# Minibinder mutations against a NifU-related protein

The target is a NifU-related protein from Maricaulaceae, involved in Fe-S cluster formation.

Target sequence: MSEIYTNDLLELAADILHIGRLPDPDGSASRVSRICGSELTLDLKVADGRIADLGLEVKACALGQASASVFARAALGADLEEIRVTREALRLMLKEGAPAPNGRFSALKALQPAASYRQRHGSIMLAFDAAEQAFEAALSQD

Starting minibinder: SRLKRTLKGLERIVKFEPELAAPVHKLVALISGSKEFAKKKFTPENDDAITRRFLRELRKLIKAV

The predicted pose of the binder on its target:
């Protein structure tokens, strides 16, 4: 357990950008991990098929907060395909031992040691589950 | 400041991970008791470096548990 609390993980988990709600989001999502009770709410504004602004609130263990931090730091400018590809790559990294995601969210590699902590997987997935859902909601408002 | 945001984030984590409470509270006590924190040595320009230093100390405290 203590070996997952690297400097990189602690730095990500403790300093999450974009904390707070957006006043007029294009799409929103709330996700809860039933196993550990972690929860995350994400608000997005989308312009030209890309994330233009975001706000989030999160209550999670260090691993879930680190994942949310990676998302928040790199989300501006992402399109839905990048979110979907990353979400699946993250799931495979945790469940199947696949390589960490490439691209703008590659800092997710800091979470790779968490693959053996199956009860924490839901918390780690929250931000990317919420991102896909919030983005899809934003696009359906057209 | 980055240090303030980091301390708030650590307190948030402790609510979901009680095993981190002792290391985090020891760190907060070290920061609060430091003469350097009494504003003679801490400046906004050094915020990032000081924050990284305290996170390294936190990792040492976690390993000692």
């Amino acid at each position: 357990m203590s070996e997952i609390y690297t400097n990189d993980l602690l730095e990500l988990a403790a300093d999450i950008l974009h904390i707070g709600r957006l006043p007029d989001p294009d799409g929103s999502a709330s996700r809860v991990s039933r196993i550990c009770g972690s929860e995350l709410t994400l608000d997005l504004k989308v312009a030209d098929g890309r994330i233009a602004d975001l706000g989030l609130e999160v209550k999670a263990c260090a691993l879930g907060q680190a994942s949310a931090s990676v998302f928040a730091r790199a989300a501006l400018g992402a399109d839905l395909e990048e979110i979907r590809v990353t979400r699946e790559a993250l799931r495979l990294m945790l469940k199947e031992g696949a390589p960490a995601p490439n691209g703008r969210f590659s800092a997710l590699k800091a979470l790779q040691p968490a693959a053996s902590y199956r009860q924490r997987h839901g918390s780690i997935m929250l931000a990317f589950d919420a991102a896909e859902q919030a983005f899809e909601a934003a696009l359906s408002q057209d | 400041s980055r240090l303030k945001r980091t301390l708030k984030g650590l307190e948030r984590i402790v609510k979901f991970e009680p095993e981190l409470a002792a290391p985090v509270h020891k760190l907060v006590a070290l920061i609060s008791g430091s003469k350097e924190f009494a504003k003679k040595k801490f400046t906004p320009e050094n915020d990032d470096a000081i924050t990284r230093r305290f996170l390294r100390e936190l990792r040492k405290l976690i390993k000692a548990v």

All structures and binding effects here are model predictions, not experimental findings.

1. Binder E17, in the loop after helix 1, forms a salt bridge with target R120, hydrogen-bonds to Y5 and the A62 backbone, and rests against Y5 and C61. Binder I62, in helix 4, lies against target Y5 and L10. Do E17->M and I62->S give better affinity than the starting design has?

Result: No, predicted affinity is far poorer, and the variant has no reliable placement on the target. Methionine cannot form the salt bridge and serine offers little nonpolar surface, so either mutation could be responsible.

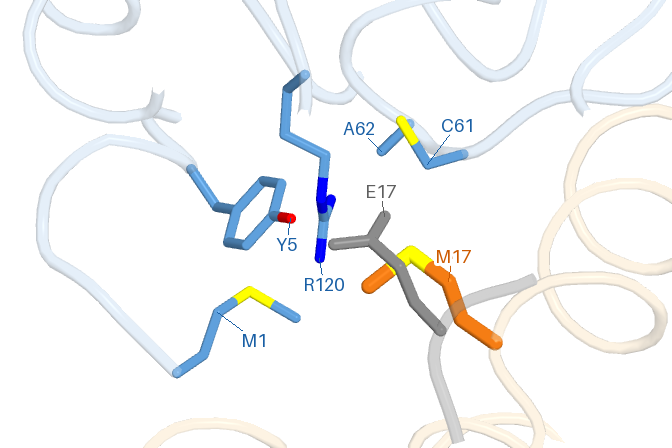
E17->M near target M1, Y5, C61, A62 and R120, with the old side chain gray, the new one orange and target residues blue. In every panel, a dashed line is a polar contact in that particular model; the text counts only contacts that most of the models share.

2. Binder L10, in helix 1, sits against target A14. If L10->A were the only difference from the starting design, would binding remain the same?

Result: No, it is predicted to decrease, and the binding mode becomes uncertain. Alanine is probably too short to cover this part of the target helix.

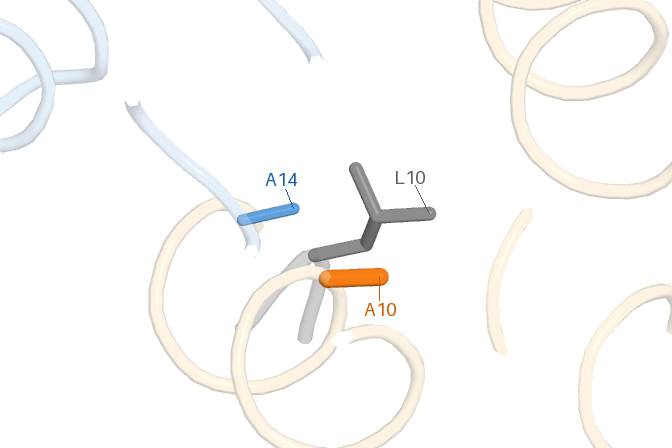
L10->A beside target A14.

3. Binder T6, in helix 1, also touches target A14, while binder E17 contacts target Y5, C61, A62 and R120. How do T6->F and E17->Y change binding?

Result: They sharply erode predicted binding, leaving no dependable arrangement of the complex. The lost negative charge near target R120 or crowding by either new ring could explain this.

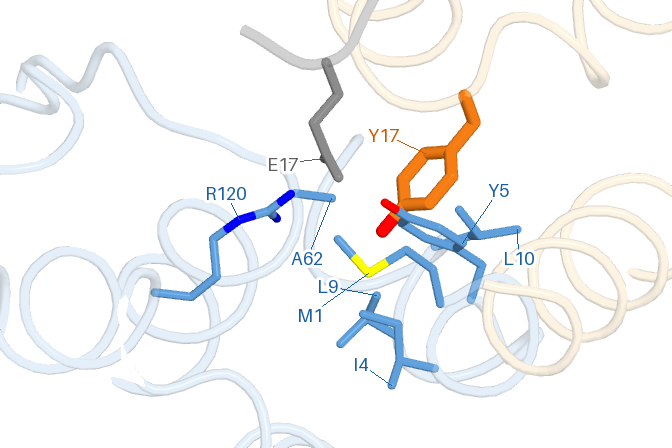
E17->Y overlaid on the earlier pose, near target Y5, L10, A62 and R120.

4. Binder I50, in helix 4, makes no lasting contact with the target. Would you expect I50->Q to destabilise the complex?

Result: No, the modelled complex is greatly stabilised, and this variant becomes the current lead. Q50 makes no lasting contact either, but the binder shifts. Its L10 now meets target L10, and its R12 hydrogen-bonds to target Q65 and the A14 backbone. In exchange, binder R2 loses its salt bridge to target E11, binder I13 leaves target A62, and binder E17 loses its hydrogen bond to target Y5. The effect appears indirect, and the contacts do not show why glutamine causes it.

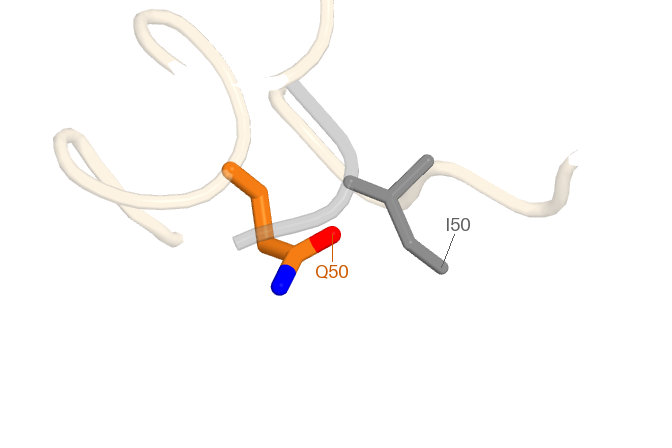
I50->Q, with the old binder overlaid on the new pose and no target residue close enough to draw.

5. In the current lead, binder L10 touches target L10 and A14, and binder E17 engages target C61, the A62 backbone and R120. After L10->F and E17->N, does the binder bind more or less avidly?

Result: Apparently neither; predicted binding is about unchanged, so the lead stays. F10 keeps leucine's contacts and adds target E11. N17 retains target C61 and A62 but loses the R120 salt bridge. A gain may be offsetting a loss.

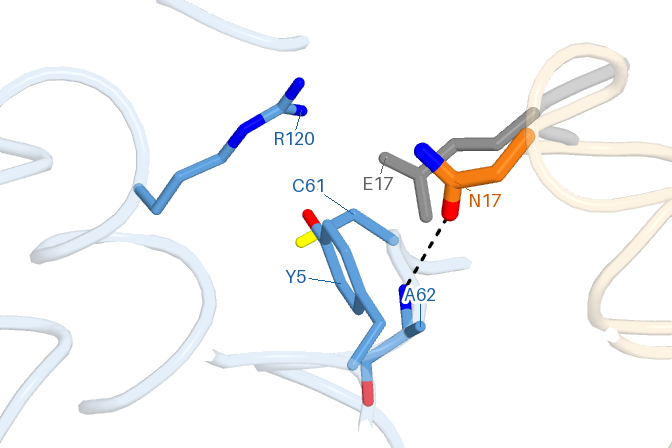
E17->N among target Y5, C61, A62 and R120.

6. Binder K15, in helix 1, has no consistent target partner, whereas binder E17 pairs with target R120 beside C61 and A62. Do K15->E and E17->N weaken binding?

Result: Yes, predicted binding is far weaker, with no trustworthy placement. Asparagine removes the charge that pairs with target R120, this time without the added phenylalanine. The part played by K15->E cannot be separated out.

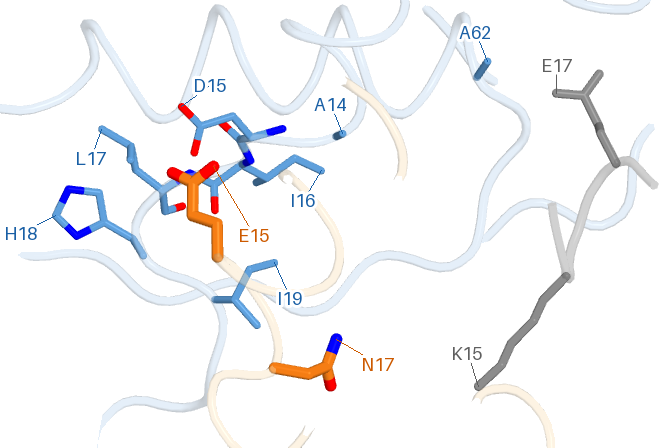
K15->E and E17->N overlaid on the earlier pose, with target A14 through I19 and A62.

7. Binder T6 now only grazes target A14 and D15, and binder P23, in helix 2, rests on target M1. Do T6->R and P23->E give better affinity than the current lead has?

Result: No, predicted affinity is about equal, and neither mutation is kept. R6 forms a salt bridge with target E11 and lies against D15, and binder R2 is no longer near the like charge of target R73. E23 loses target M1 and only brushes Y5 and L10. These changes may cancel, or each may matter little.

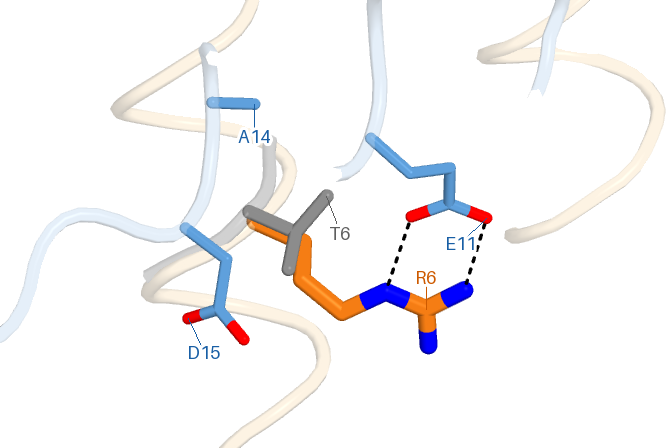
T6->R beside target E11, A14 and D15.

8. Binder E17 touches target C61, hydrogen-bonds to the A62 backbone and pairs with R120. If E17->N were the only difference from the current lead, would binding remain the same?

Result: No, it is predicted to fall steeply, and the binder's placement is uncertain. The shorter, neutral side chain cannot form the salt bridge, which is the likely cause. This mutation could account for variant 6 by itself, and the comparison suggests that L10->F compensates for it in variant 5.

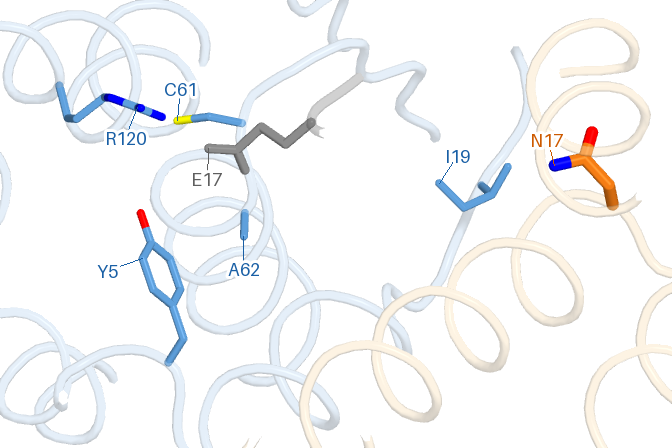
E17->N overlaid on the earlier pose, near target Y5, C61, A62 and R120.

9. Besides contacting target C61 and A62, binder E17 pairs with target R120, which binder E19 in helix 2 just reaches. How do E17->L and E19->K change binding?

Result: They severely erode predicted binding, and no clear binding mode emerges. Leucine offers target R120 no countercharge and lysine may repel it, though their separate effects are unknown.

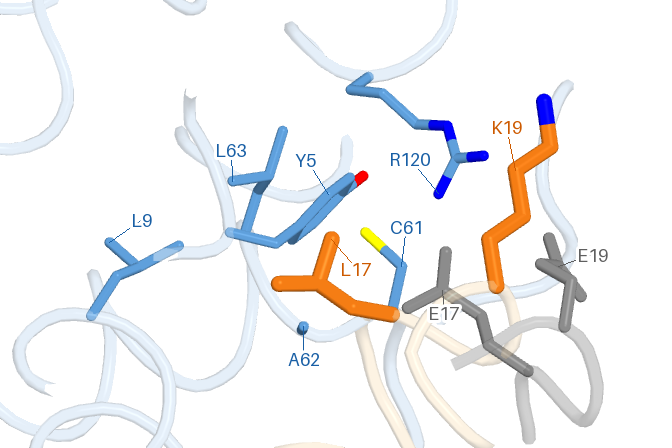
E17->L and E19->K overlaid on the earlier pose, near target Y5, C61, A62 and R120.

10. Binder L30, in helix 2, makes only glancing contact with target N7. Would you expect L30->R to destabilise the complex?

Result: No, predicted stability stays about the same, and the lead is retained. R30 likewise only skims target N7. The position probably lies too far toward the rim for this change to matter.

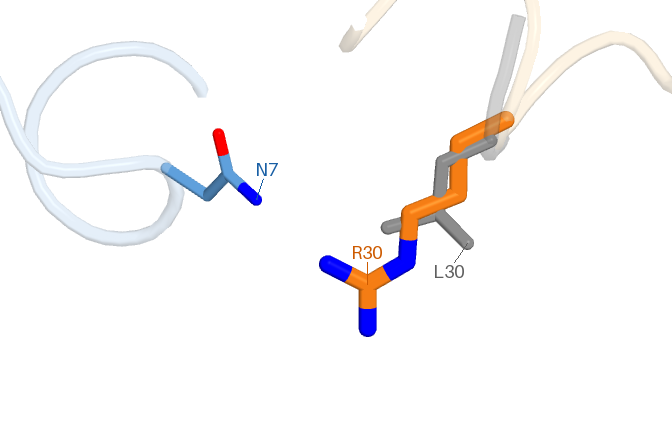
L30->R beside target N7.

11. Binder L20, in helix 2, lies against the ring of target Y5. After L20->W, does the binder bind more or less avidly?

Result: Much less avidly, according to the prediction. W20 still touches target Y5, and binder I13 regains target A62, but binder P23 loses target M1. The bulky ring may force a less favorable seating, although these small contact changes hardly explain so large a drop.

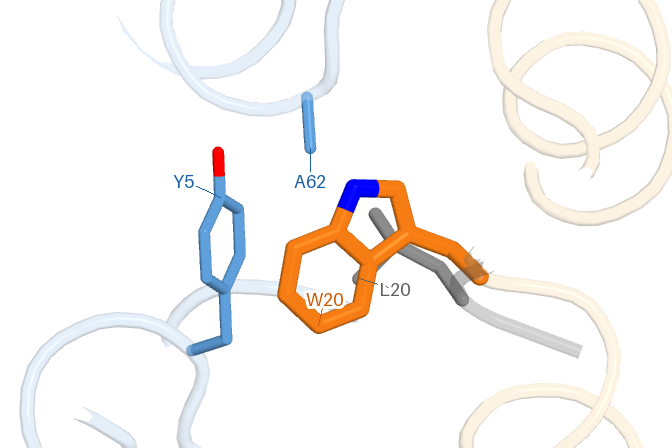
L20->W near target Y5 and A62.

12. Binder L10 contacts target L10 and A14, while its neighbor, binder E11, has no persistent target contact. Do L10->F and E11->L weaken binding?

Result: No, they strengthen predicted binding, and the variant becomes the current lead, carrying both along with I50->Q. F10 spans target L10, E11 and A14, while L11 has no persistent partner. A broader nonpolar surface against the target helix is a plausible reason, consistent with variants 2 and 5. Neither mutation is tested alone, however, and E11->L may help by favoring the helix or removing charge near an acidic surface.

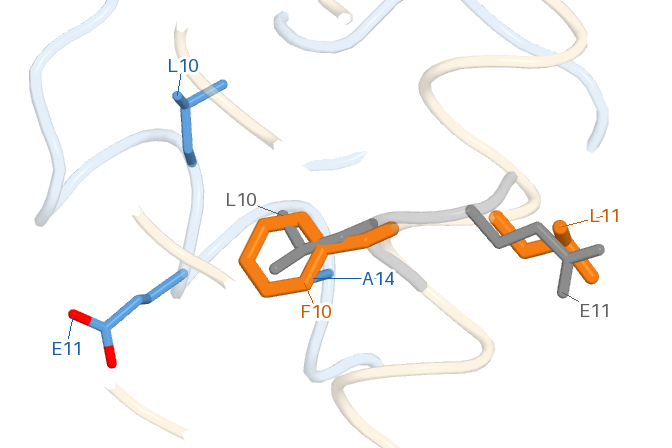
L10->F and E11->L with target L10, E11 and A14.

13. In helix 1, binder R12 lies along target Q65 and hydrogen-bonds to it and to the A14 backbone. Binder I13 sits against target A13 and A14. Do R12->E and I13->L give better affinity than the current lead has?

Result: No, predicted affinity is far poorer, and the complex has no well-defined arrangement. Glutamate cannot donate hydrogen bonds as arginine does, and leucine's different branching may fit the alanines less well. Either or both could be the cause.

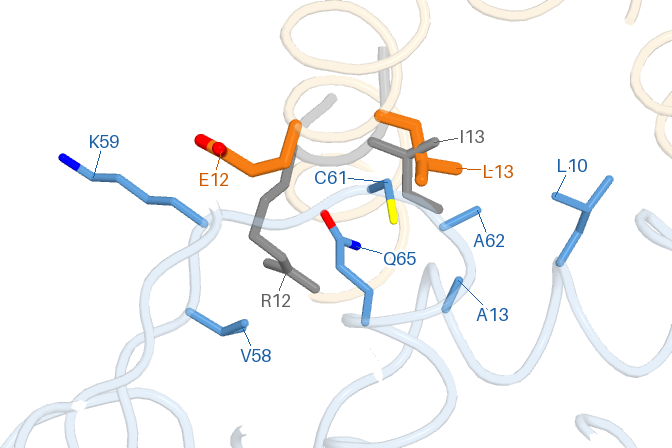
R12->E and I13->L near target A13, K59, C61, A62 and Q65.

14. Binder L20 rests on target Y5. If L20->H were the only difference from the current lead, would binding remain the same?

Result: No, a large decrease is predicted. H20 keeps target Y5, binder P23 also reaches it, and binder I13 gains target A62. However, binder F10 loses target L10 and E11, and binder R5 loses target L17. Taken with the tryptophan variant, this suggests that a flat ring here seats the binder less well than leucine does.

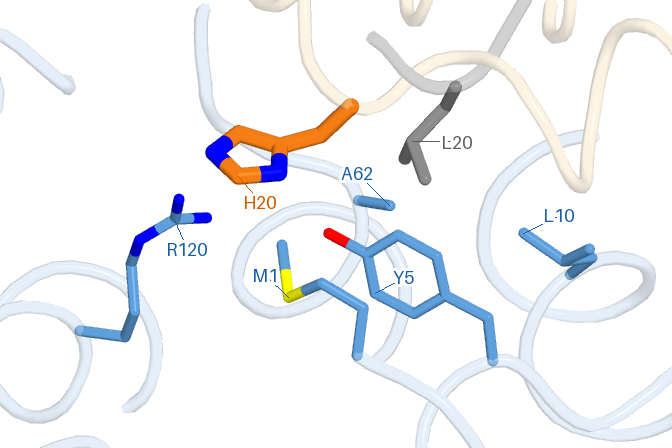
L20->H near target M1, Y5, L10, A62 and R120.

15. Binder E17 still contacts target C61, the A62 backbone and R120. How does E17->V change binding?

Result: It strongly erodes predicted binding, and the binder cannot be placed with confidence. Valine's side chain forms neither salt bridges nor hydrogen bonds. Binder F10 is present here, so whatever rescue it affords asparagine apparently does not extend to valine.

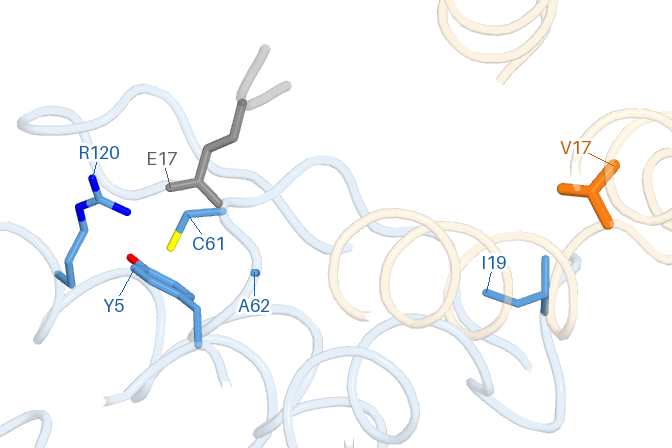
E17->V overlaid on the earlier pose, near target Y5, C61, A62 and R120.

16. Binder F16, at the end of helix 1, covers target G37, S38, K59, A60 and C61. Would you expect F16->L to destabilise the complex?

Result: Yes, the modelled complex is less stable, so the lead stands. L16 reaches only target K59, and binder R5 loses target L17. Leucine probably lacks the breadth to cover this patch of strand and loop.

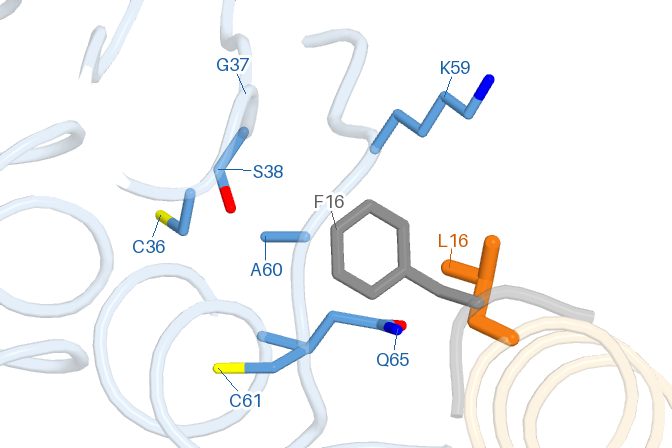
F16->L with target G37, S38, K59, A60 and C61.

The best design overall is variant 12, which carries L10->F, E11->L and I50->Q. It is predicted to bind far better than the starting design, with a confidently modelled interface.

Final sequence: SRLKRTLKGFLRIVKFEPELAAPVHKLVALISGSKEFAKKKFTPENDDAQTRRFLRELRKLIKAV

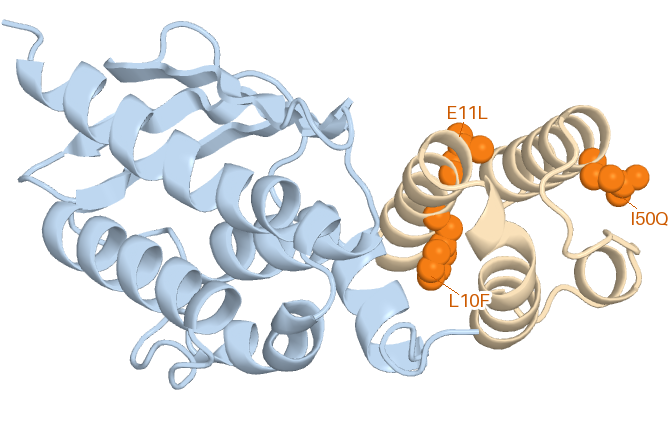
The whole final complex, with the target pale blue, the binder pale orange and side chains that differ from the start as orange spheres.

For this target, the predictions favor large nonpolar side chains on binder helix 1: phenylalanine at 10 against target L10, E11 and A14, and phenylalanine at 16 across target G37, S38 and K59 to C61. They also favor glutamate at binder 17, pairing with target R120 and hydrogen-bonding to the A62 backbone, and leucine at binder 20 against target Y5. Binder R12, bonded to target Q65 and A14, and binder I13, on target A13 and A14, are worth keeping, though they are tested only together. Binder R5 (target D15 and L17), P23 (target M1) and L27 (target N7, L10 and E11) complete the modelled interface. Glutamine is favored at binder 50 despite making no lasting contact, while positions 6, 23 and 30 tolerate the charged residues tried. The predictions argue against smaller side chains at binder 10 or 16, tryptophan or histidine at 20, and removing the negative charge at 17.